Mutating a minibinder against an Actinomycetes PIN domain-containing protein

Target sequence: MIDPTTVVVFDVNVYLDDILGADGSWPLLPDVPPTTDNPAADAISLAFGGRFRLFASAHILRNVARVMRMAGQSEPIVEQFVSAIVEMCEFSGGGVIEPAERDHGVADYEDNAIVALAKDPSVDALIIVTSDHDLLDLGPARNGRLILRPHEFVFRVLTP

Starting binder sequence: MLSKKELAEELRKKIERQKKKAAGIPPNGVEGKLTIMLIKLKYLRAYKKTGDEKLYEELKEWLKEVKKDRKKLKKVEKKVDKIVEKARKKR

Backbone model:
Amino acid sequence: MIDPTTVVVFDVNVYLDDILGADGSWPLLPDVPPTTDNPAADAISLAFGGRFRLFASAHILRNVARVMRMAGQSEPIVEQFVSAIVEMCEFSGGGVIEPAERDHGVADYEDNAIVALAKDPSVDALIIVTSDHDLLDLGPARNGRLILRPHEFVFRVLTP
Amino acid sequence: MLSKKELAEELRKKIERQKKKAAGIPPNGVEGKLTIMLIKLKYLRAYKKTGDEKLYEELKEWLKEVKKDRKKLKKVEKKVDKIVEKARKKR
């Protein structure tokens, strides 16, 4: 089901759980990641393995940076992580794009920015990965897209 | 104009310099995690550019070393936590 052509978007919280997680947030082997207590870190490691195409947006990068600063990380560390996200997206065959349109008729929440990226015609993501309950409550399938928790996503990538 | 094999050697040397600069950074903090991530990306980009299987195998072996270092650090942290807890109870 998930293969290197599958288009995926990670919510801001996935990147934050990876880098700020209390334990186990270090790169795994590209082919066979070990089981960890941090499924967001596992999802990131699978992106490094080229298992799917990862897209991000300026909104995602700005919010990752903002929260990292609030958590007390120095500006050089924040900038390096943001750059690493860009490099990971490009390496996977995805990239960083700015969505062509935003939904003006609906309250514009941070979660709507993730949906807007996924819906962008140049992205058209099959999967959104998030731990945010508001996004997950839209259902496991919405508008032809799966909204999965990190551990659900990792399980699907690893299962033939 | 470098051959793919010559390019692979040049990229490997750059990666080795990065690993040497990273020596002394613990692999289990935010800075350490980020440093490991960046070195992993350099290996994977070099492998993609050159097709040199030695780069991929070197990455795998290096990541195993990093994993061992994290396990050692976790054991040390547990031992330190026990010592601190005993000292607190004495007070």

All structures and effects described here are likely but unverified predictions from a model, not measurements.

1. The starting binder is the parent, meaning the best design so far. Its Lys33 hydrogen-bonds to the backbone of target Gly21. What does K33E do? Prediction: The modelled interaction gets weaker. Glu33 hydrogen-bonds to target Trp26, but sits near the target's Asp18 and Asp23, whose negative charges probably repel it.

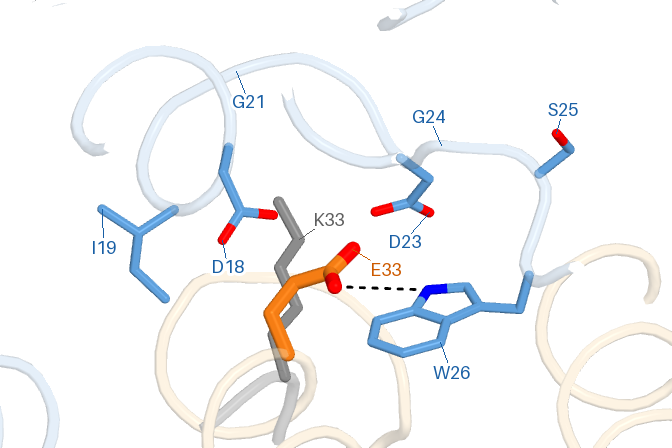
K33E near target Asp18, Asp23 and Trp26, with the old side chain gray, the new one orange and target residues blue. Dashes in these pictures mark polar contacts in a single prediction; the text follows the consensus of the predictions, so the two can differ.

2. Binder Arg45 hydrogen-bonds to the backbone of target Glu87 and rests against Phe91. How does R45N fare? Prediction: It is predicted to be neutral, and the parent stays. The shorter Asn45 only grazes Phe91, suggesting that the arginine's contacts are dispensable.

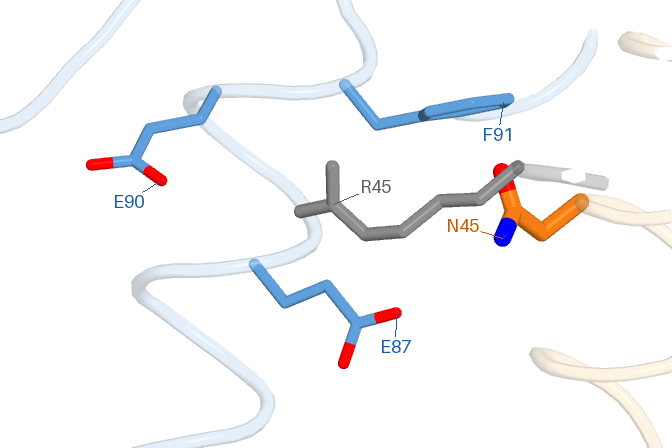
R45N beside target Glu87 and Phe91.

3. Binder Lys40 hydrogen-bonds to the backbone of target Leu28, while Leu41 lies against the target's Phe48 and Glu87. What follows from K40E with L41R? Prediction: Computed binding goes down. Arg41 keeps the Phe48 contact and forms a salt bridge with Glu87, but Glu40 loses the hydrogen bond, and binder Leu44 leaves target Phe91. Adding acid near an acidic target or replacing a nonpolar contact residue could each be responsible.

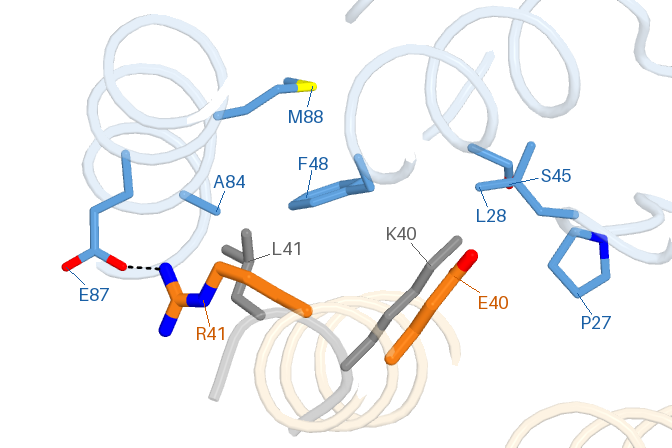
K40E and L41R with target Leu28, Phe48 and Glu87.

4. Binder Arg70 leans on target Trp26. Does R70Q change anything? Prediction: The mutation is predicted to be harmless but brings no gain. Gln70 just brushes the target's Gly24 and Trp26, so this parent seems not to depend on the arginine.

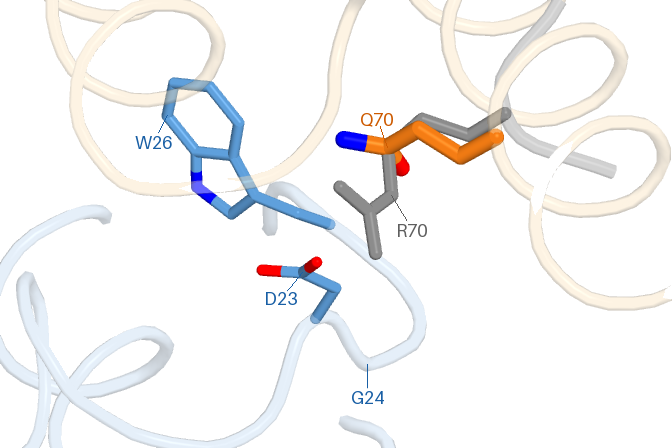
R70Q near target Gly24 and Trp26.

5. Binder Val30 touches target Ile19 and Gln73, and Arg70 touches Trp26. What is the effect of V30I with R70K? Prediction: Predicted affinity holds steady, and the parent is retained. Ile30 additionally reaches target Leu20, and Lys70 trades Trp26 for a salt bridge with Asp23. Both mutations preserve side-chain character, which may explain the tolerance.

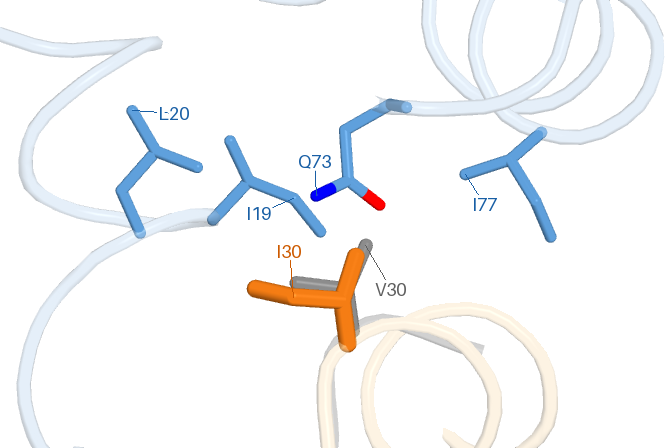
V30I among target Ile19, Leu20 and Gln73.

6. Binder Tyr56 rests on target Pro30 and hydrogen-bonds to Asp31. What happens with Y56L? Prediction: Computed binding stays about level, so the mutation is not adopted here. Leu56 makes no lasting contact with the target, which suggests that the tyrosine contributes little.

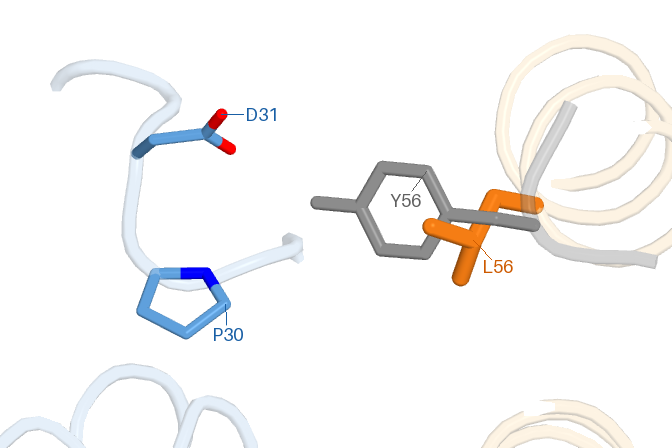
Y56L near target Pro30 and Asp31.

7. Binder Leu38 skims target Gln80 and Ala84, while Leu59 has no regular target contact. How do L38F and L59I fare together? Prediction: The pair is predicted to be deleterious. Phe38 settles against the target's Ala84 and Glu87, and Ile59 stays off the interface. The contacts do not explain the loss, though a β-branched isoleucine may suit the binder's helix less well.

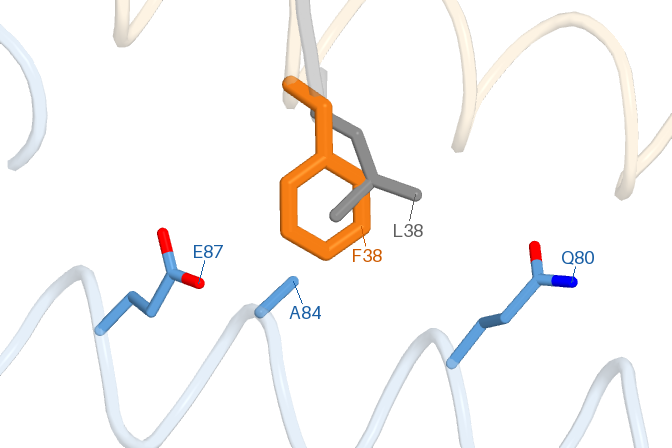
L38F against target Gln80, Ala84 and Glu87.

8. What if K33T replaces the binder lysine that hydrogen-bonds to target Gly21? Prediction: The modelled interaction is essentially unchanged, as is the parent. Thr33 nestles against the target's Ile19, Gly24 and Ser25. Being uncharged, it plausibly offsets the lost bond without the repulsion that glutamate meets.

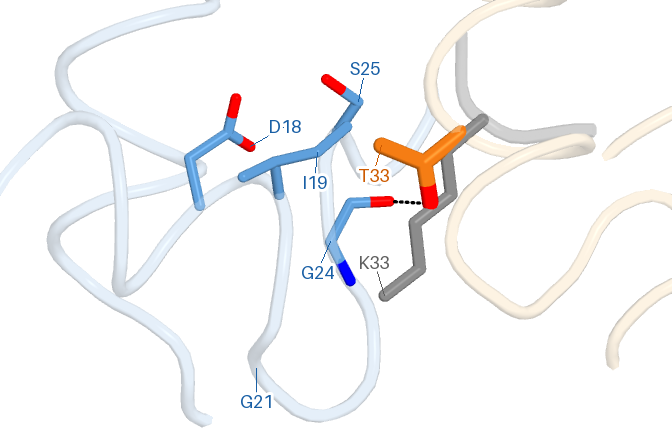
K33T beside target Ile19, Gly24 and Ser25.

9. Binder Lys33 bonds to target Gly21, and Leu44 lies against the target's Phe48 and Phe91. What comes of K33M with L44Q? Prediction: Predicted affinity decreases, and the binder can no longer be placed reliably. A polar glutamine is probably a poor partner for two aromatic rings, but its effect cannot be separated from the methionine's.

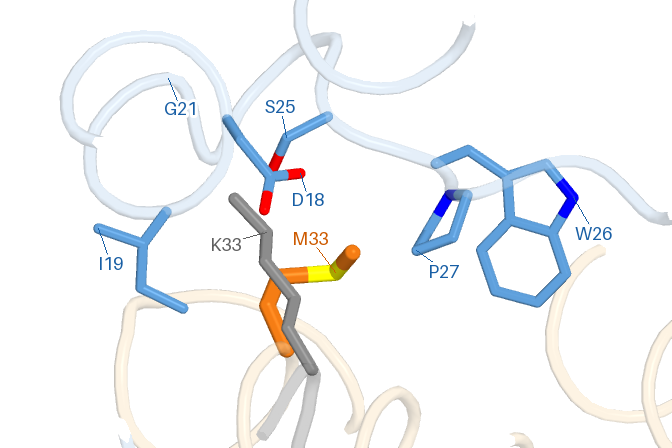
K33M with target Asp18, Gly21 and Trp26.

10. Binder Val30 sits against target Ile19 and Gln73. What does V30N do? Prediction: Computed binding goes down sharply, and the binding geometry becomes uncertain. Asparagine is close to valine in size but polar, so this site probably needs a hydrophobic side chain. That fits the tolerance of isoleucine in design 5.

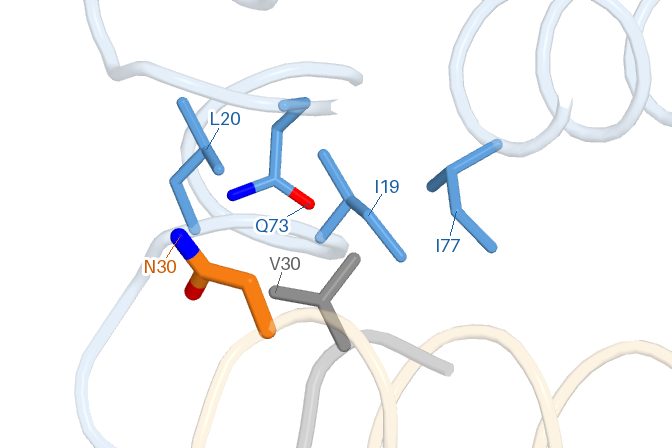
V30N near target Ile19, Leu20 and Gln73.

11. Binder Met37 lies against target Phe48 and Phe81, whereas Lys79 makes no lasting target contact. What results from M37R with K79Q? Prediction: The combination is predicted to be harmful. Arg37 forms a salt bridge with target Asp18 but gives up both rings, while Gln79 remains off the interface. Lost hydrophobic packing is the likelier cause, although neither mutation is tested alone.

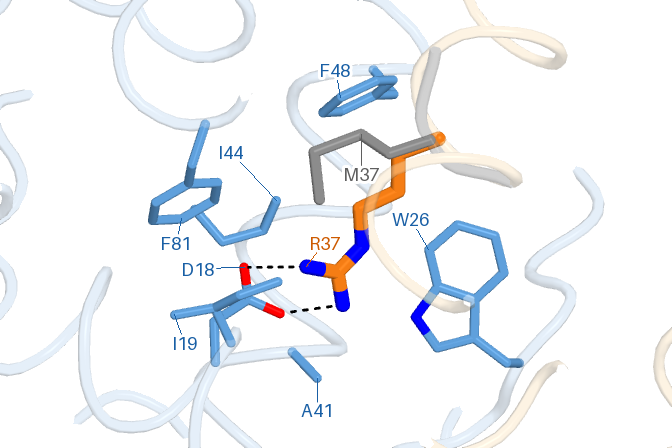
M37R among target Asp18, Phe48 and Phe81.

12. Binder Lys33 bonds to the backbone of target Gly21, and Leu59 is away from the interface. How does K33P with L59F turn out? Prediction: The modelled interaction gets much weaker, with no dependable placement of the binder. Proline lacks the backbone NH that a helix needs and may distort the binder's main contact helix. The bulkier Phe59 could also disturb the fold.

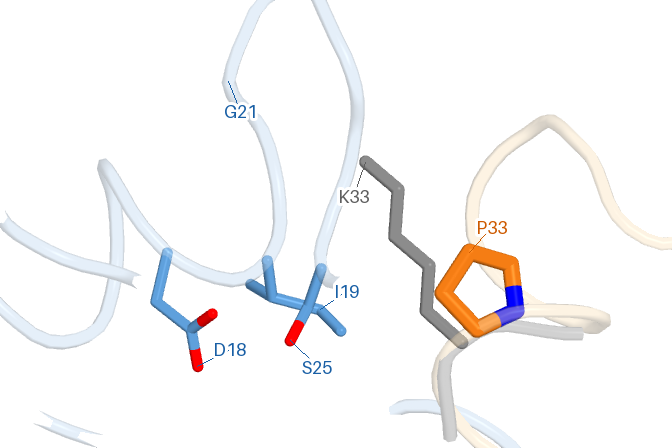
K33P near target Asp18, Ile19 and Gly21.

13. Binder Lys67 has no consistent contact with the target. What is the effect of K67I? Prediction: Predicted affinity increases, and this design becomes the parent. Ile67 makes only light contact with target Val32. A nonpolar side chain may suit this loop region better than a charged one, but so faint a contact does not fully explain the gain.

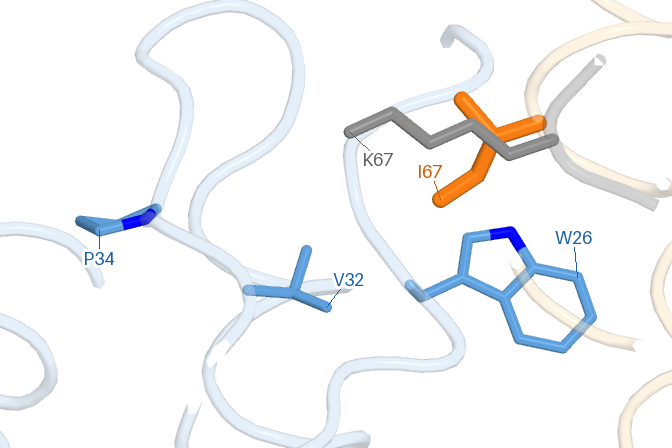
K67I near target Trp26, Val32 and Pro34.

14. In the new parent, Val30 touches target Ile19 and Gln73, while Lys40 bonds to the backbone of target Leu28 and also meets Phe48. What do V30I and K40Q do together? Prediction: Computed binding goes down, so neither is kept. Ile30 retains valine's partners, and Gln40 keeps Phe48 but loses the hydrogen bond. These contacts do not establish which mutation is responsible.

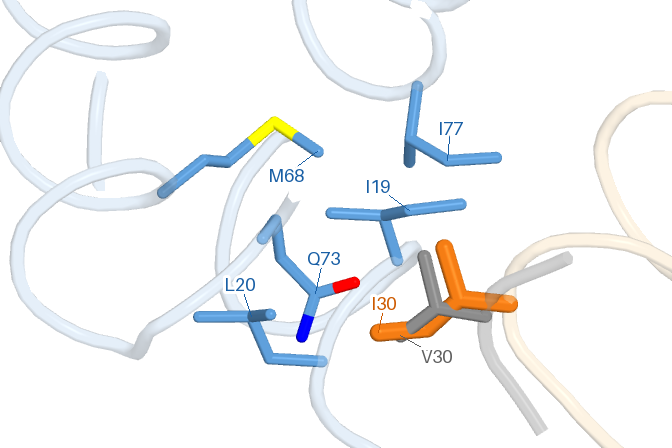
V30I among target Ile19, Leu20 and Gln73.

15. In the same parent, Lys40 contacts target Leu28 and Phe48, and Tyr56 only grazes target Pro30. What about K40Q with Y56L? Prediction: The pair is predicted to be beneficial, and both join K67I in the new parent. Gln40 stays against Phe48, and Leu56 is clear of the target. Elsewhere, binder Met37, Leu41 and Val66 gain contacts with target Met88, Ala84 and Trp26 respectively, while Leu41 and Arg45 leave target Phe91. The binder may be settling into a better fit. Neither mutation earns the credit alone, since Y56L is neutral in design 6 and K40Q is part of the loss in design 14.

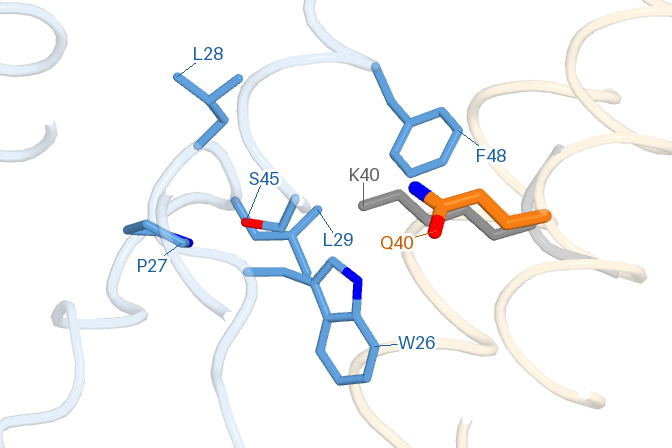
K40Q with target Leu28 and Phe48.

16. Binder Met37 now touches target Phe48, Phe81, Ala84 and Met88. Arg70 rests on target Trp26, forms a salt bridge with Asp23 and hydrogen-bonds to the Gly24 backbone. What follows from M37Y with R70M? Prediction: Predicted affinity decreases steeply. Tyr37 keeps both rings and hydrogen-bonds to target Asp18, but loses Ala84 and Met88. Met70 still touches Asp23 and Trp26, without the polar bonds. Rigid tyrosine may fit the hydrophobic patch less well than flexible methionine, though Arg70 could also matter more in this parent than earlier.

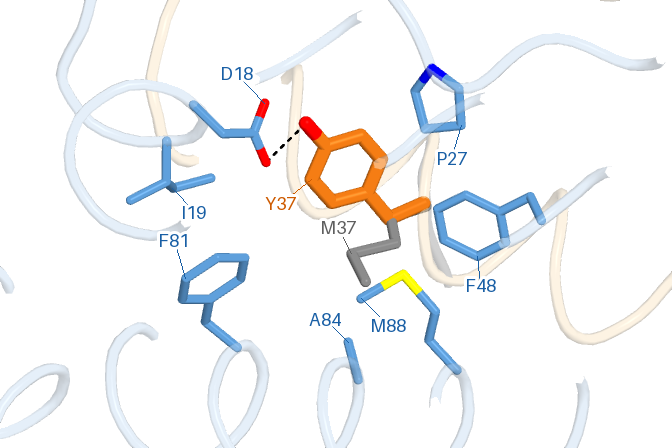
M37Y among target Asp18, Phe48, Phe81 and Met88.

17. Binder Leu38 lightly contacts target Gln80 and Ala84, and Arg45 forms a salt bridge with target Glu87. How do L38R and R45S fare? Prediction: The pair is predicted to be neutral and is not carried forward. Arg38 hydrogen-bonds to Gln80, while Ser45 loses touch with the target. Either the new bond offsets the lost bridge or, as design 2 suggests, position 45 matters little.

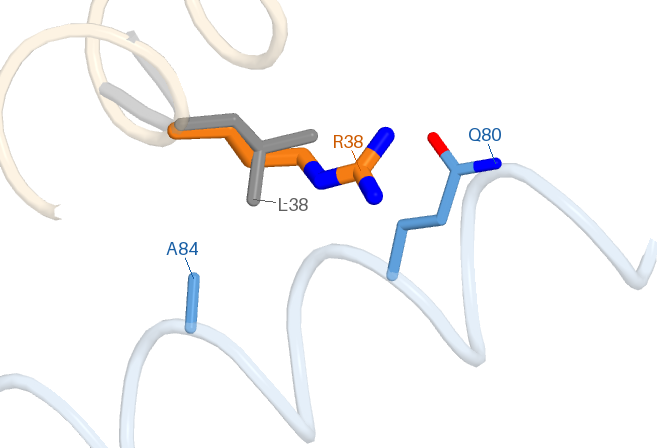
L38R beside target Gln80 and Ala84.

The best design overall is design 15, which carries K40Q, Y56L and K67I. Its modelled interaction is much stronger than the starting binder's, and its interface is predicted with confidence.

Final binder sequence: MLSKKELAEELRKKIERQKKKAAGIPPNGVEGKLTIMLIQLKYLRAYKKTGDEKLLEELKEWLKEVIKDRKKLKKVEKKVDKIVEKARKKR

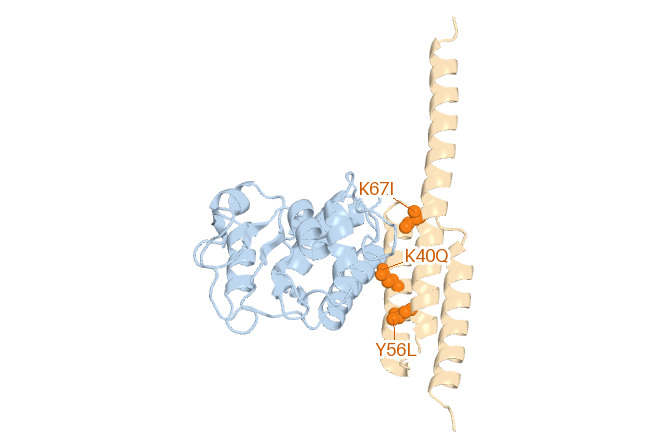
The final complex, with the target pale blue, the binder pale orange and the side chains that differ from the start as orange spheres.

Against this target, the predictions favor a hydrophobic face on the binder's second helix. Position 30 suits a small nonpolar side chain such as valine beside target Ile19 and Leu20. Leu34, which is never mutated, covers target Ile77 and Phe81. Flexible Met37 spans the target's Phe48, Phe81, Ala84 and Met88, and Leu41 and Leu44 extend the packing across Phe48 to Phe91. On the third helix, Leu63, Val66 and Ile67 meet the target loop bearing Trp26, Leu29 and Val32, with isoleucine favored over lysine at 67.

Around that core, the predictions allow lysine or threonine at binder position 33 and favor Gln40 when paired with Leu56. Position 45 is permissive, as is 70 in the starting binder, although the final Arg70 pairs with target Asp23. They disfavor asparagine at 30 and glutamate at 33, near the target's aspartates. Paired mutations also caution against proline at 33, arginine or tyrosine at 37, glutamate at 40 and polar side chains at 41 or 44. In these models, a new salt bridge or hydrogen bond does not appear to repay lost hydrophobic packing.